The target is a LuxR family transcriptional regulator from Rhodospirillales, possibly just one domain of it. Its site is a mostly helical surface with a nonpolar middle and polar edges.

Target sequence: MNDGQADIPSLTPREKQCLTHLALGLRVQELADRIGISTKTAEKQIASARKKLGAATRDQAVAIAINLKLI

Starting minibinder, 80 residues: MKISIKELKEILKKAFERTGNGEKAIKEAIKEIAKIDPEVARMYKNFARIVTNNLKFKSVKEEGETHVESFARLVEALEQ

Computed backbone of the complex, before any changes:
């Protein structure tokens, strides 16, 4: 994007749910059970969120999301 | 969740007030939370690790309050 200021990444509700659970230490299998989705689906949601946030790791994705109040 | 959000916030606040040191406050808060709700204590330990290891959350003046508020908000979100 040519203007990062107005371009806050748009996370879906499912992506936000996954990052919130990760922030608090739930494993992917645990968060998938709580949300009612498969583990594979949860992994895809986390990967999508990482890509949207430009994060190299899950921890970085969580930190960015907290900082931007996306979660 | 065995601990209420109100109790959680109070424990976190008191630990910060008593120690004046973010790392000690985190350790003391985790100990107190674990007596009530070991699951939330594990969550706070993980959250604190992420915050400590991420330079964007490093504070030079006002520490702990934003950290505490963020944790409590995320825990509250899990209960909806």
């Amino acid at each position: 994007m040519n203007d990062g200021q107005a371009d806050i990444p748009s996370l879906t509700p499912r992506e936000k749910q996954c990052l919130t659970h990760l922030a608090l230490g739930l494993r992917v299998q645990e968060l998938a059970d709580r949300i009612g989705i498969s583990t594979k689906t949860a992994e895809k949601q986390i990967a999508s969120a990482r890509k949207k946030l430009g994060a190299a790791t899950r921890d970085q994705a969580v930190a960015i999301a907290i900082n931007l109040k996306l979660i | 969740m065995k601990i209420s959000i109100k109790e959680l916030k109070e424990i976190l606040k008191k630990a910060f007030e008593r120690t004046g040191n973010g790392e000690k406050a985190i350790k003391e808060a985790i100990k107190e939370i674990a007596k009530i709700d070991p699951e939330v204590a594990r969550m706070y330990k993980n959250f604190a690790r992420i915050v400590t290891n991420n330079l964007k959350f490093k504070s030079v003046k006002e520490e702990g309050e934003t950290h505490v508020e963020s944790f409590a908000r995320l825990v509250e979100a899990l209960e909806q």

The binder lays helices 3 and 4 across the target's A23, L24, V62, A63 and I66, reaching out to D59 and the terminal I71. All structures and outcomes here are computed predictions, not measurements. Mutations always refer to the binder.

The first step is M43→F, replacing a helix 3 methionine that rests on target L24. Predicted binding suffers badly. No reliable complex emerges, perhaps because a rigid ring fits poorly where a flexible chain lay.

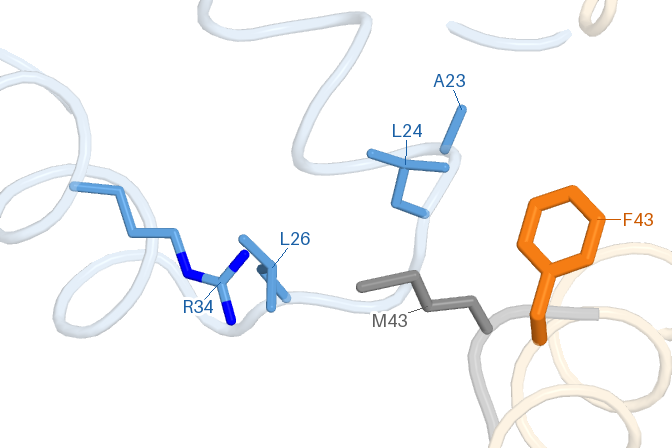
M43→F near target A23, L24, L26 and R34, with the old side chain gray, the new one orange and target residues blue. These views use one predicted model apiece and draw its polar contacts as dashes; the description keeps to bonds found in a majority of the models.

Next comes N46→D/F57→L. Binder N46 hydrogen-bonds to the backbone of target L22 and A23, while loop residue F57 touches target N67. The result is expected to bind far more loosely than the start, and its placement is uncertain. Aspartate lacks asparagine's hydrogen-bond donor, a plausible cause, though the mutations aren't separated.

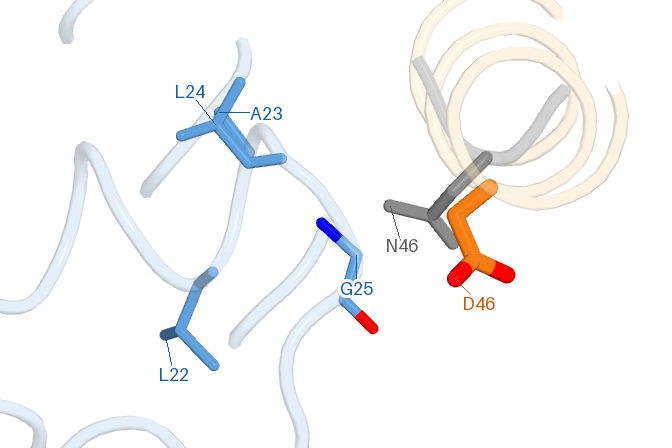
N46→D beside target L22, A23, L24 and G25.

L74→R changes a helix 4 leucine contacting target T20, L24, I66 and I71. This binder likely ranks below the start. Arginine hydrogen-bonds to the target's I71 backbone but loses I66, and its charge may be costly in such nonpolar surroundings.

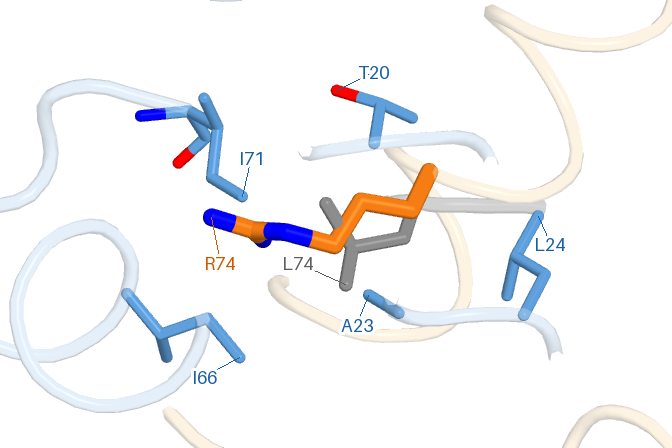
L74→R among target T20, L24, I66 and I71.

R18→K/L74→H replaces the same leucine, along with a helix 1 arginine that has no lasting target contact. Per the model, the pair probably enhances recognition, and both mutations are carried forward. K18 remains off the interface and H74 touches only target L24 and I71, so the contacts don't explain the gain.

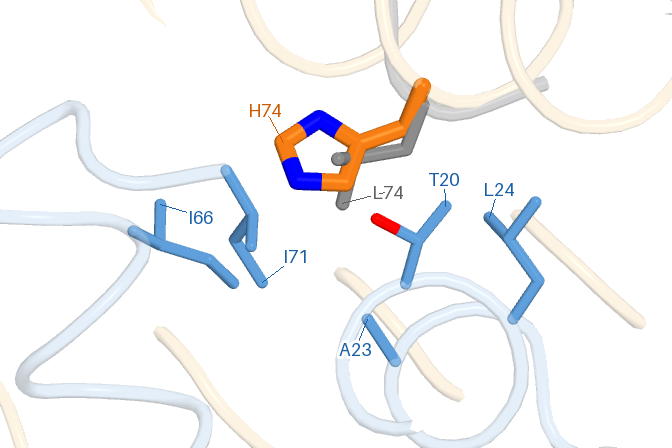
L74→H among target T20, L24, I66 and I71.

In R49→K/V75→L, the helix 3 arginine forms a salt bridge with target D59, and the helix 4 valine grazes target L24. The complex is predicted to form less readily than with the best design so far. L75 still only brushes the target, while K49 loses the bridge, suggesting that lysine lacks the necessary reach or geometry.

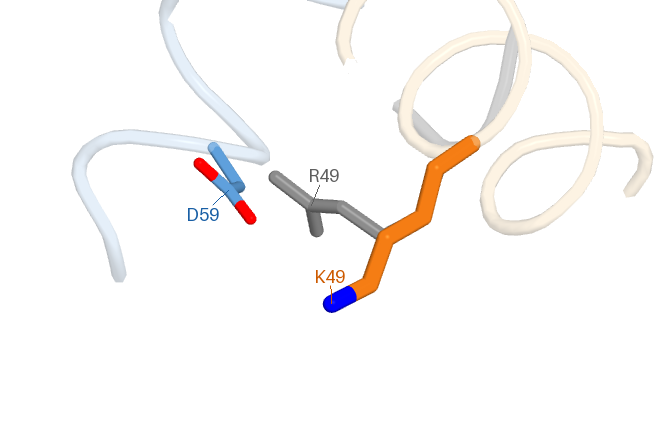
R49→K near target D59.

R49→K/F71→W pairs that salt-bridge swap with a larger ring at a helix 4 position lying against target L24. Modelled binding suffers severely, leaving no dependable pose. Tryptophan may add crowding to the loss of arginine, but its share is unknown.

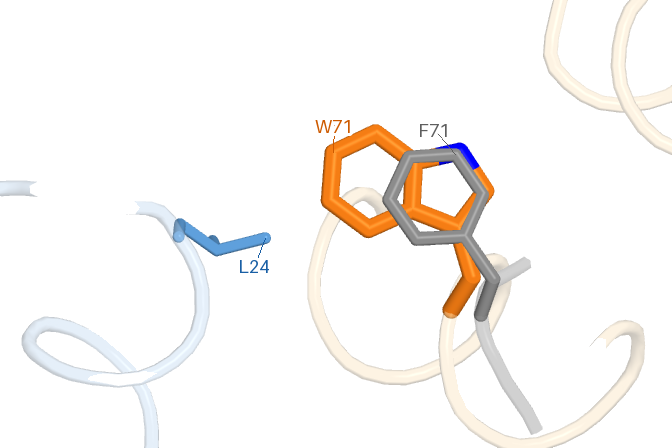
F71→W beside target L24.

I50→Y/E65→D alters a helix 3 contact with target V62 and A63 and a helix 4 contact with target K69. The prediction is a much looser binder than the best design so far. Without a trustworthy complex, I can only suspect that tyrosine is too large for this spot; the shorter aspartate could also matter.

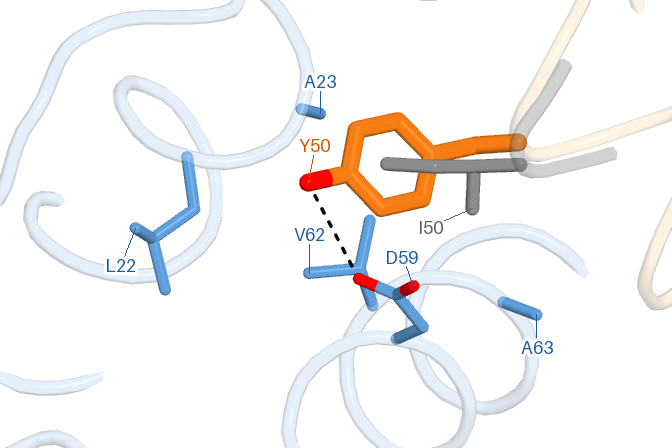
I50→Y near target A23, D59, V62 and A63.

M43→F returns, again replacing the methionine on target L24, now in the K18/H74 background. It likely ranks below the best design so far. The ring does reach L24, but other contacts shift and binder F57 leaves target Q60. Accommodating it may disturb how the binder sits.

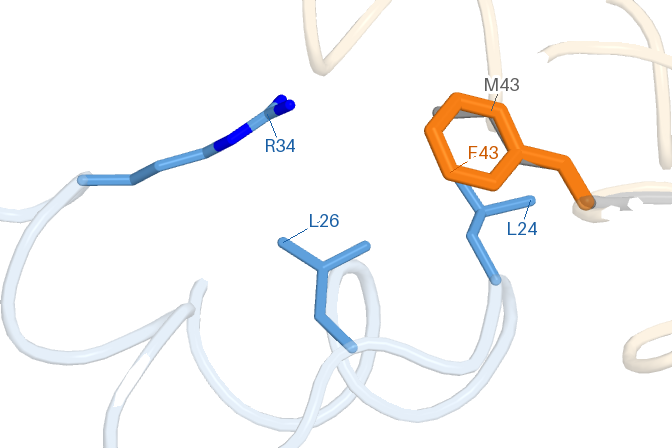
M43→F near target L24, L26 and R34.

N46→H replaces the asparagine that bonds to the target's L22 and A23 backbone and touches L24 and G25. Per the model, this probably impairs recognition. Histidine keeps the L22 bond but merely leans on A23, which suggests that the second hydrogen bond matters.

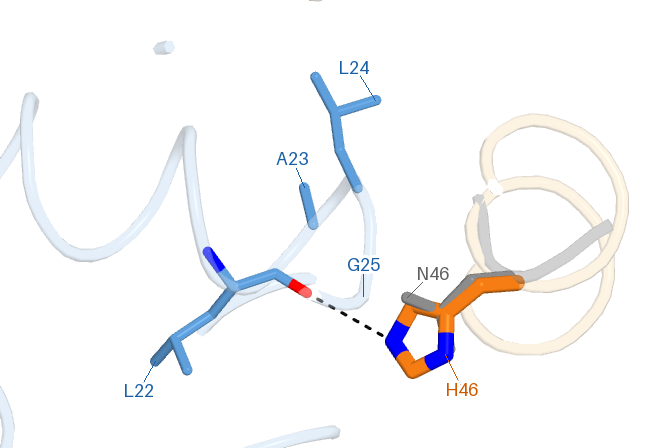
N46→H beside target L22, A23, L24 and G25.

H74→W/L78→V changes two helix 4 residues on target L24, the first also touching target I71 and the second H21. The complex is expected to form far less readily. Yet V78 keeps its partners, and W74 adds target T20, A23, V62 and I66. The contacts alone don't explain this; tryptophan may be wedged in, or valine may pack less snugly.

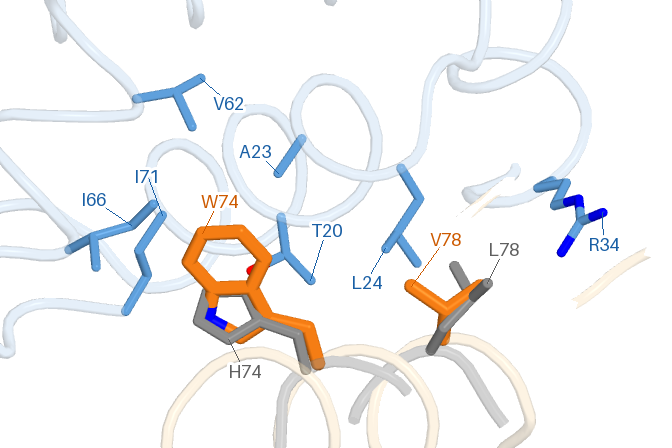
H74→W/L78→V with target T20, A23, L24, V62, I66 and I71.

N54→M replaces a helix 3 asparagine sitting against target A63. Computed binding suffers heavily, and the binder can't be placed with confidence. A longer, nonpolar chain may not suit this partly polar edge.

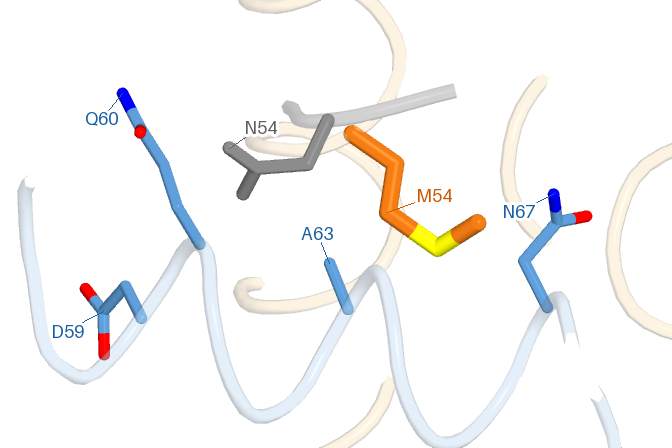
N54→M near target D59, Q60, A63 and N67.

A34→K is on helix 2, where the alanine makes no consistent target contact. The variant is predicted to bind about as tightly as the best design so far and isn't kept. Lysine doesn't engage the target either, which probably explains the indifference.

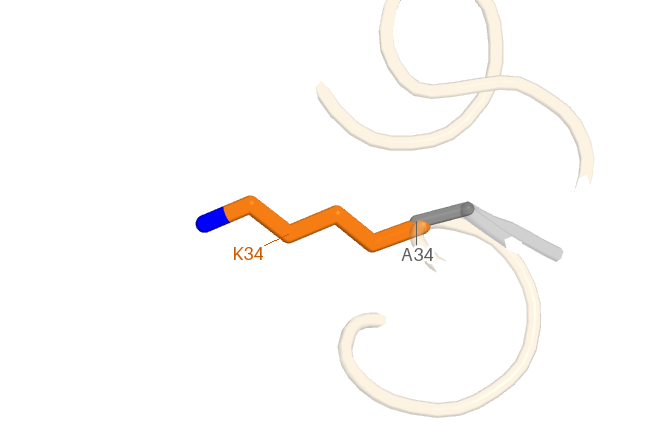
A34→K, with no target residue close enough to draw.

M43→L/R73→E changes the methionine on target L24 and a helix 4 arginine bonded to the target's I71 backbone. This binder likely ranks far below the best design so far. L43 still meets L24, but E73 disengages and binder N46 loses its bond to target L22. I suspect the glutamate, which can't donate that arginine's hydrogen bond and may be repelled by the target's chain end, though neither mutation is tested alone.

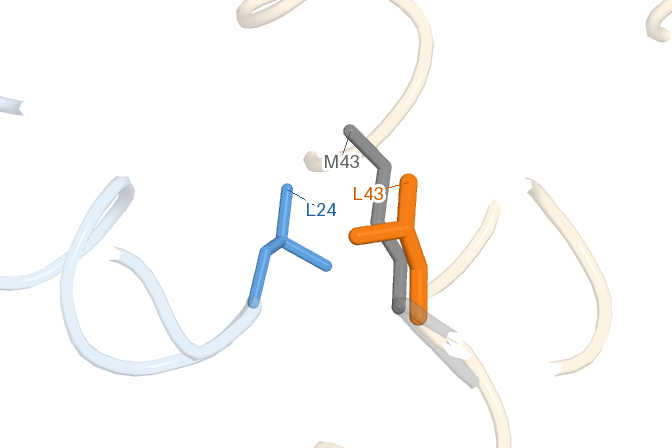
M43→L beside target L24.

N46→Y revisits the asparagine holding the target's L22 and A23 backbone. The model suggests that recognition is greatly impaired. Tyrosine loses both bonds and instead hydrogen-bonds to target D59, whose salt bridge with binder R49 disappears. It apparently disrupts two anchors at once.

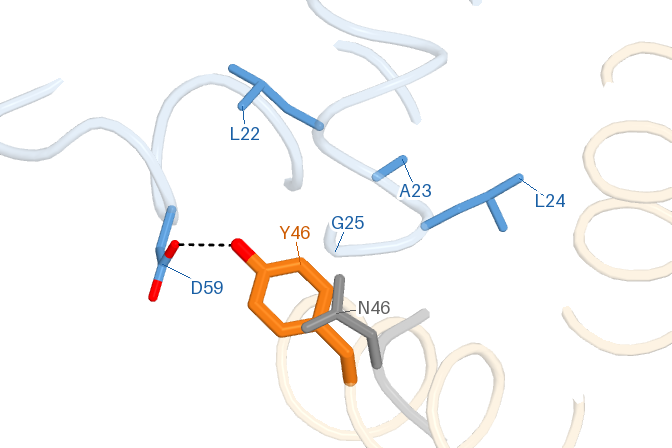
N46→Y near target L22, A23, G25 and D59.

T66→F replaces a helix 4 threonine with no stable target contact. The complex is predicted to form more readily, so F66 joins K18 and H74. The ring settles against target I66 and N67, while binder L55 picks up target A63 and N67, and H74 reaches target I66. Phenylalanine seems to fill unused space and extend the nonpolar interface.

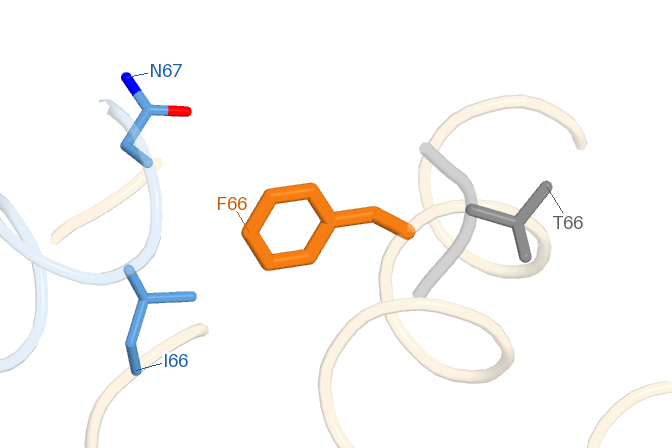
Binder T66→F beside target I66 and N67.

T19→S/H74→L changes a loop threonine outside the interface and the histidine now touching target T20, L24, I66 and I71. Predicted binding improves greatly, and both are kept. S19 stays clear of the target, L74 adds target A23, and binder R73 gains a hydrogen bond to the target's I66 backbone. Leucine plausibly suits this nonpolar patch, but the earlier step replacing it with histidine also came out ahead. The background differs and each swap had a companion mutation, so leucine can't take sole credit.

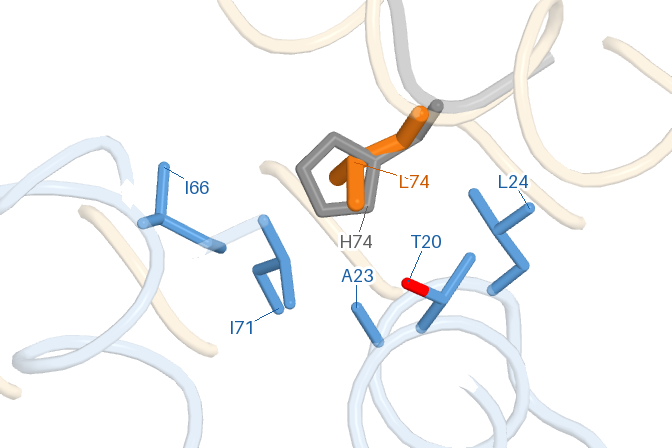
H74→L among target T20, A23, L24, I66 and I71.

The best design overall carries R18→K/T19→S/T66→F, with leucine at 74 as in the start. It has a confidently modelled interface and is predicted to bind far better than the starting design.

Final sequence: MKISIKELKEILKKAFEKSGNGEKAIKEAIKEIAKIDPEVARMYKNFARIVTNNLKFKSVKEEGEFHVESFARLVEALEQ

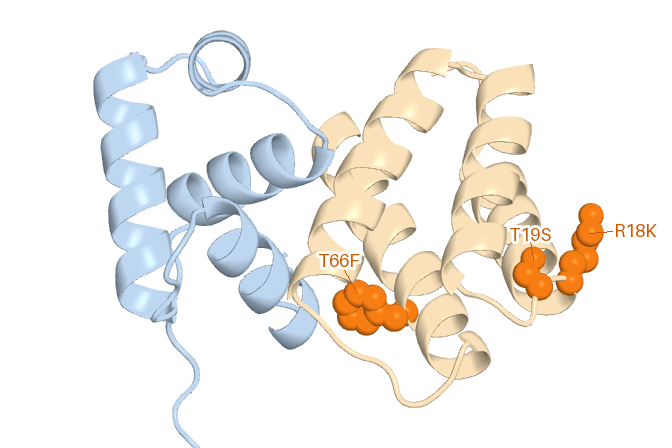
The final complex, with the target pale blue, the binder pale orange and side chains that differ from the start as orange spheres.

The predictions favor a binder that surrounds target L24 with nonpolar side chains, here M43, F71, L74 and L78. They also favor covering target V62, A63, I66 and N67 with binder F47, I50, L55 and a phenylalanine at 66. The preferred polar anchors are asparagine at 46 for the target's L22 and A23 backbone, arginine at 49 for target D59, and arginine at 73 for the target's I66 and I71 backbone.

On the binder, single mutations argue against phenylalanine at 43, histidine or tyrosine at 46, methionine at 54 and arginine at 74. Paired mutations cast less certain doubt on lysine at 49, acids at 46 or 73, and large aromatics at 50, 71 or 74. In these models, added bulk pays off at an unused position bordering the interface and tends to hurt where a side chain already fits.